A helical minibinder against GrpE

The target is GrpE, the nucleotide exchange factor of the chaperone DnaK, here from a Candidatus Saccharibacteria bacterium. The site is a helical surface where leucines, valines, an isoleucine and a tryptophan lie among polar and charged side chains.

Target sequence, possibly a single domain: MKQQKSDKKPQSKQQQPDEAAQQLGELTADLQRIQAEFINYKTRVEGEKSQLSEFAKAQVIKDLLPVIDDLERALTHQPKELESDKWAQGVKKIHERLIQQLTKLGVTKIEALSQPFDHNLHEAVQVEGEGDTQVVSGVLQNGYMLGETVIRHAVVKVQNS

Starting binder, 63 residues long: MSEFERKIAILEQMSETMEILIELFAEYEQHVAEHGETEESARIARRIFRNAAKLRRLFRALQ

All structures and binding outcomes here are computer predictions, not measurements. The binder lays its first helix along the site and adds contacts from its second. Each mutant is made from the best design so far and compared with it. Numbered residues belong to the binder unless marked as the target's.

With Phe4Pro/Met18Ile, predicted affinity falls. In the first helix, Phe4 rests on target Trp87 and Val91, and Met18 on target Val60, Leu64 and Gln101. The mutant cannot be placed reliably, but losing either the aromatic ring or methionine's reach could loosen this packing.

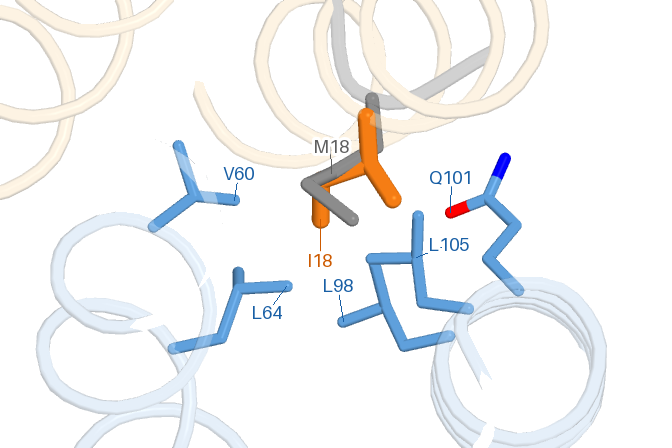
Met18Ile overlaid on the earlier pose near target Val60, Leu64 and Gln101, with the old side chain gray, the new orange and target residues blue. Here and below, any dashes link polar atoms that lie close in one sampled model; only those that persist from model to model count as bonds in the text.

Leu11Phe/Glu19Tyr is predicted to be very damaging. Leu11 fits against target Leu71 and Ile94, while Glu19 hydrogen-bonds to target Gln101 and pairs with target Lys104. No dependable pose emerges; phenylalanine may crowd the first spot, and tyrosine lacks the charge for the second.

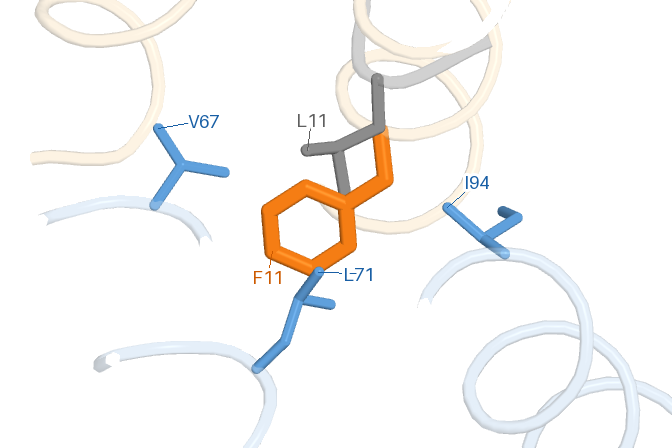
Leu11Phe beside target Val67, Leu71 and Ile94.

Phe4Leu/Ser15Leu comes out far behind in the prediction. It removes both the ring on target Trp87 and the serine hydroxyl that hydrogen-bonds to target Gln101. Either loss could matter, and the leucines' contacts are uncertain.

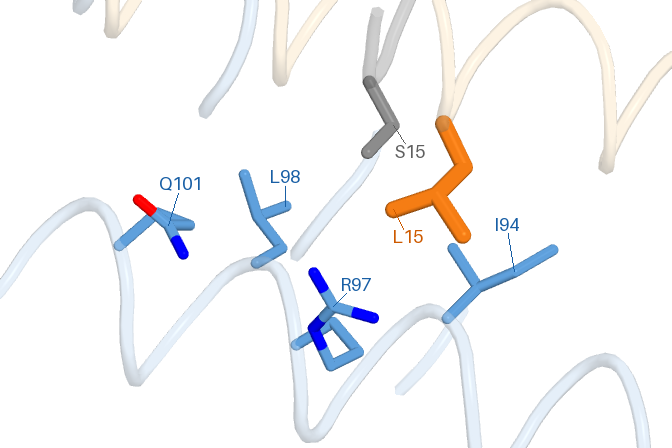
Ser15Leu beside target Ile94, Arg97, Leu98 and Gln101.

For Leu11Thr/Glu12Asp/Arg56Gln, predicted binding is much weaker, and the pose is unresolved. Glu12 only grazes target Ile94, so the likelier causes are reduced nonpolar surface at position 11 and loss of the salt bridge from Arg56, in the second helix, to target Asp63.

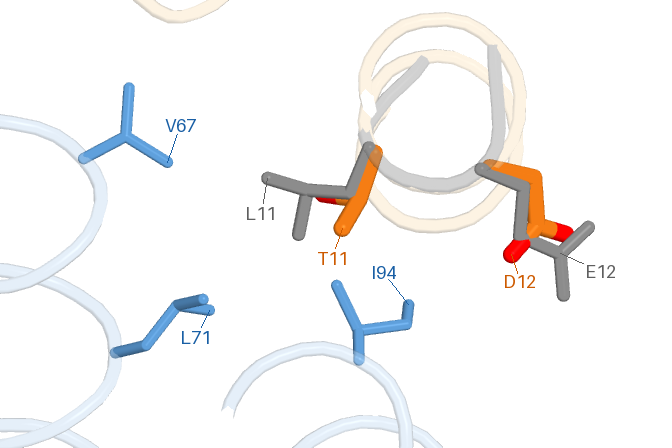
Leu11Thr/Glu12Asp overlaid on the earlier pose near target Val67, Leu71 and Ile94.

Phe25His/Phe49Met/Ala52His is computed to be highly unfavorable. Phe25 covers target Ala56, Lys57 and Leu105, Phe49 meets target Leu52 and Ala56, and Ala52 just reaches target Val60. Polar histidines may suit these largely nonpolar surroundings poorly, though no trustworthy structure confirms it.

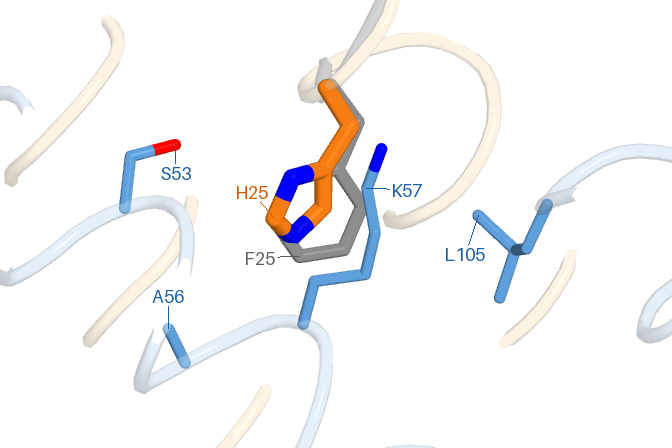
Phe25His overlaid on the earlier pose near target Ala56, Lys57 and Leu105.

Ser15Leu/Ile48Gly makes predicted affinity fall steeply, leaving the placement in doubt. The hydroxyl serving target Gln101 is again removed. Ile48 scarcely contacts target Ala56, but a flexible glycine there could destabilize the second helix.

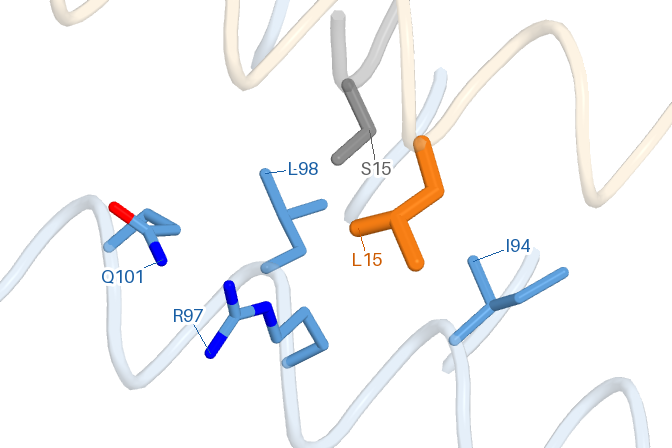
Ser15Leu with target Ile94, Arg97, Leu98 and Gln101.

Met18Ile/Glu19Ala comes out far behind in the prediction, without a settled pose. Alanine cannot replace the polar bonds to target Gln101 and Lys104, and isoleucine, branched near the backbone, may fit poorly beside target Val60 and Leu64.

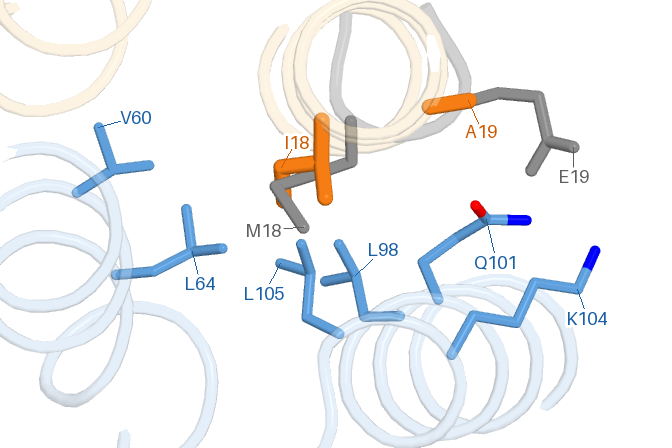
Met18Ile/Glu19Ala among target Val60, Leu64, Gln101 and Lys104.

With Glu27Arg/Glu29Asp, predicted affinity rises. Position 27 has no lasting target contact before or after. Asp29, late in the first helix, keeps the salt bridge to target Lys57 and adds a hydrogen bond to target Ser53, which may outweigh its closeness to the like-charged target Glu54. Elsewhere, Tyr28 gains target Leu52 and Ala53 gains target Leu31. Both substitutions are carried forward.

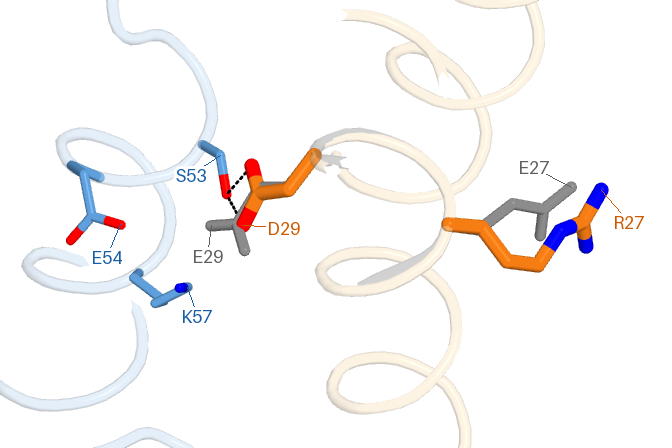
Glu27Arg/Glu29Asp with target Ser53, Glu54 and Lys57, the earlier binder overlaid on the mutant's pose.

Ile22Ala/Lys54Leu is predicted to be severely damaging. Ile22 lies against target Gln101, Lys104 and Leu105, whereas Lys54 merely brushes target Leu27. The new contacts are unknown, but alanine plausibly leaves a gap beneath the first helix.

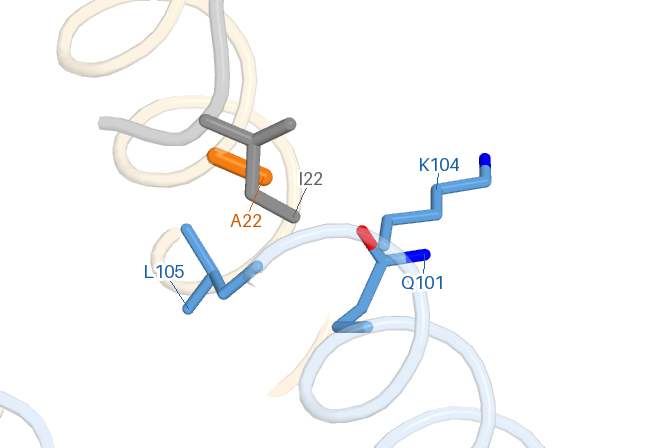
Ile22Ala facing target Gln101, Lys104 and Leu105.

For Ile22Gly/Asp29Glu, predicted binding is far weaker, with no reliable arrangement. Glutamate may forfeit the bond to target Ser53, but it served in the starting design. Suspicion therefore falls more on glycine, which removes the side chain against target Leu105 and favors helices poorly.

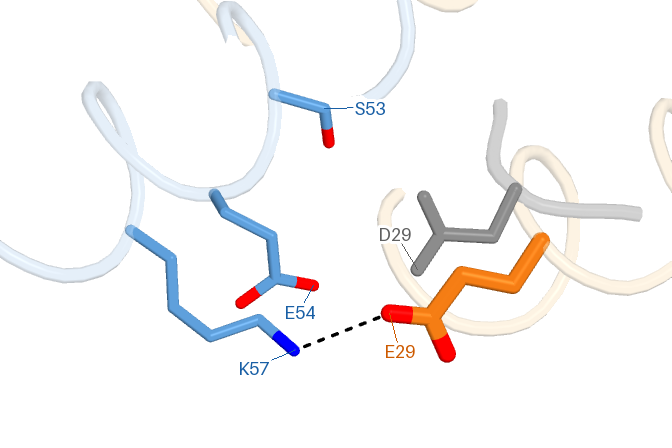
Asp29Glu beside target Ser53, Glu54 and Lys57.

Phe4Ala/Phe49Leu is computed to be strongly unfavorable. In the best design so far, Phe4 contacts target Trp87, and Phe49 contacts target Ile34, Phe38 and Leu52. Removing both rings probably sacrifices buried surface, although the mutant's geometry is uncertain.

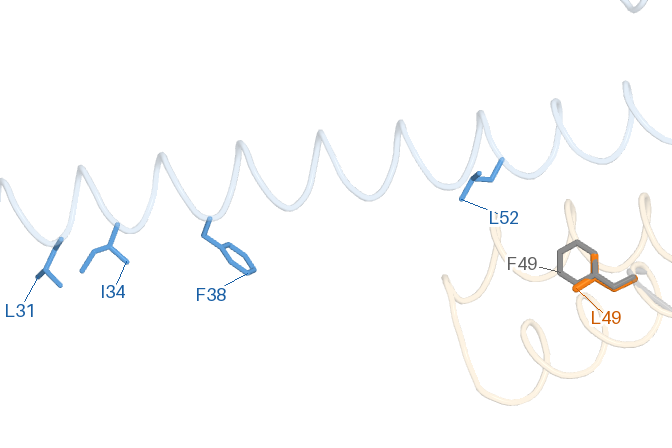
Phe49Leu among target Leu31, Ile34, Phe38 and Leu52.

With Met18Ser/Arg50Leu, predicted affinity falls sharply, and no clear pose remains. Serine seems too small and polar to replace methionine against target Val60 and Leu64. Disturbing Arg50's contact with target Leu31 may also contribute.

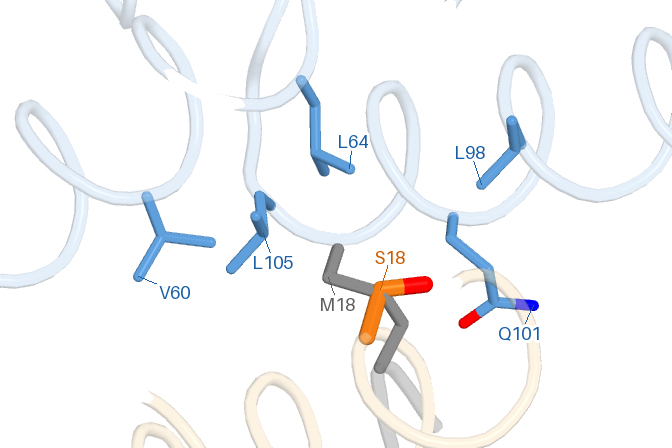
Met18Ser facing target Val60, Leu64 and Gln101.

Ile8Met/Leu55Phe comes out far ahead in the prediction. Position 8 trades target Trp87 for target Gly90 while retaining target Ile94. Leu55 by now only skims target Val60, whereas the larger Phe55 reaches target Val60, Asp63 and Leu64. Among other shifts, Glu12 gains a salt bridge to target Arg97 and Asp29 loses its hydrogen bond. Fuller packing may explain the gain, but neither substitution can be credited alone. Both are kept.

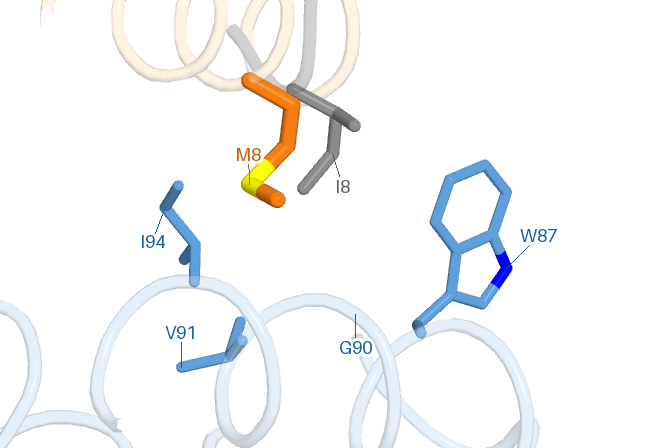
Ile8Met beside target Trp87, Gly90, Val91 and Ile94.

Ser15Thr/Leu21Tyr is predicted to be very damaging. Ser15 hydrogen-bonds to target Gln101, and Leu21 sits on target Val60. Threonine retains a hydroxyl, so its extra methyl or tyrosine's bulk may be at fault; the structure is too uncertain to decide.

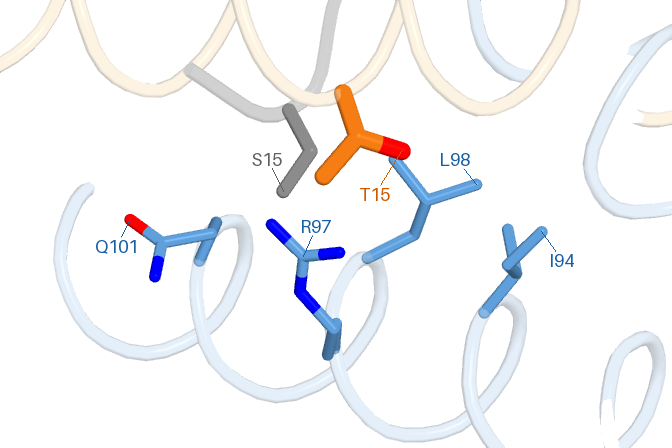
Ser15Thr near target Ile94, Arg97, Leu98 and Gln101.

For Met18Phe/Phe59Asn, predicted binding is stronger. Phe18 keeps methionine's contacts with target Val60, Gln101 and Leu105 and extends to target Leu64 and Leu102. Asn59 largely gives up the packing of Phe59 on target Asp63, Pro66 and Val67. Filling the leucine-rich patch plausibly outweighs that loss, and Asp29 also recovers its bond to target Ser53. This becomes the best design so far.

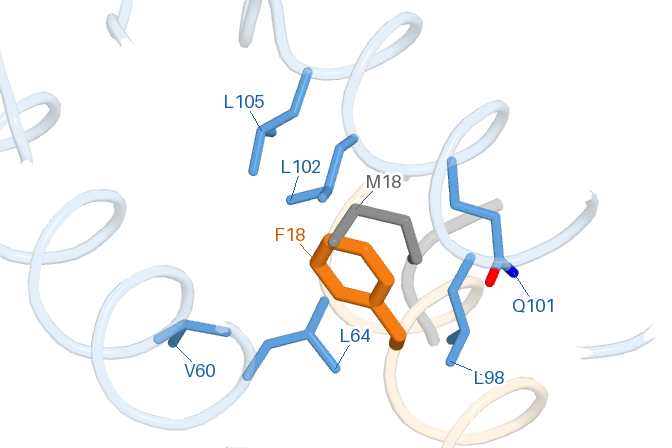
Met18Phe among target Val60, Leu64, Gln101, Leu102 and Leu105.

Ile22Val/Phe55Leu/Leu62Arg is computed to be favorable. Ile22 at this stage contacts only target Gln101, and valine adds target Leu105. Position 55, back to leucine, keeps target Leu64 but releases target Asp63. Near the binder's end, Arg62 preserves leucine's contact with target Val67 and forms a salt bridge to target Asp70, a double role suited to its long stem and charged tip. Phe18 gains target Leu98, while Glu12 loses its salt bridge and Ser15 its backbone hydrogen bond. All three substitutions are retained, their separate effects unknown.

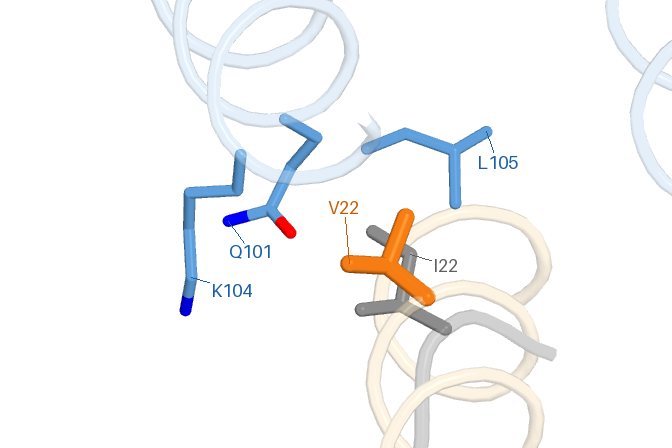
Ile22Val facing target Gln101, Lys104 and Leu105.

With Phe18Val/Glu19Phe/Arg56Val, predicted affinity falls greatly. Val18 holds target Leu64, Leu98 and Gln101 but loses target Val60, Leu102 and Leu105. Phe19 hardly reaches target Gln101, on which glutamate rested, and Val56 cannot pair with target Asp63. Glu12 regains its bridge to target Arg97, apparently too little compensation.

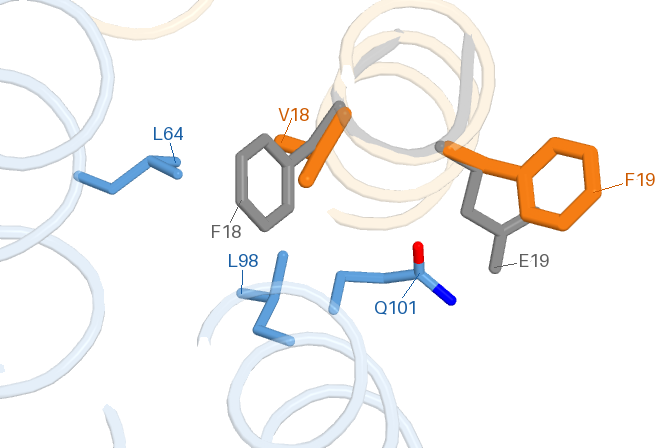
Phe18Val/Glu19Phe with target Leu64, Leu98 and Gln101, the earlier binder overlaid on the mutant's pose.

The best design overall carries Ile8Met/Met18Phe/Ile22Val/Glu27Arg/Glu29Asp/Phe59Asn/Leu62Arg. Its predicted binding is much stronger than that of the start, and its interface is modelled with confidence.

Final sequence: MSEFERKMAILEQMSETFEILVELFARYDQHVAEHGETEESARIARRIFRNAAKLRRLNRARQ

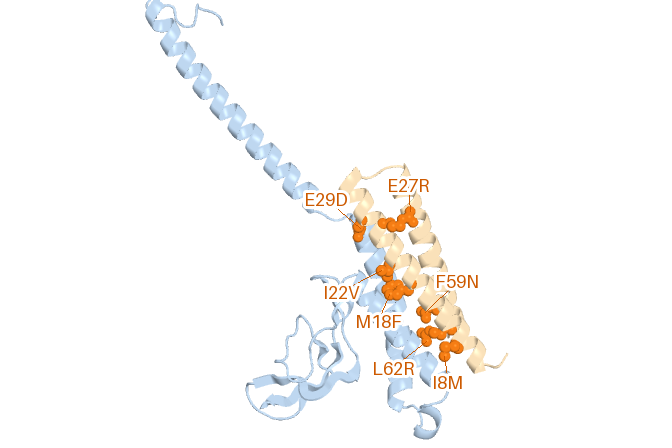
The final complex, with the target pale blue, the binder pale orange and side chains that differ from the start as orange spheres.

The predictions favor a nonpolar face along the first helix, centered on a large side chain at position 18, where phenylalanine spans target Val60 and the neighboring leucines. Phe4, Met8 and Leu11 cover the region around target Trp87 and Ile94, Met14 meets target Val67, and Leu21, Val22 and Phe25 continue the face. Position 22 accepts valine or isoleucine, and position 55 leucine or phenylalanine. Around this core, the favored charges complement the target: Asp29 for target Lys57, Arg56 for target Asp63 and Arg62 for target Asp70.

The predictions disfavor mutants with small or beta-branched residues at 18, alanine or glycine at 22, or aromatic rings at 11, 19 or 21, as well as those replacing Phe4, Ser15, Phe25 or Arg56. Because every substitution comes in combination with others, these are cautions rather than rules for single positions.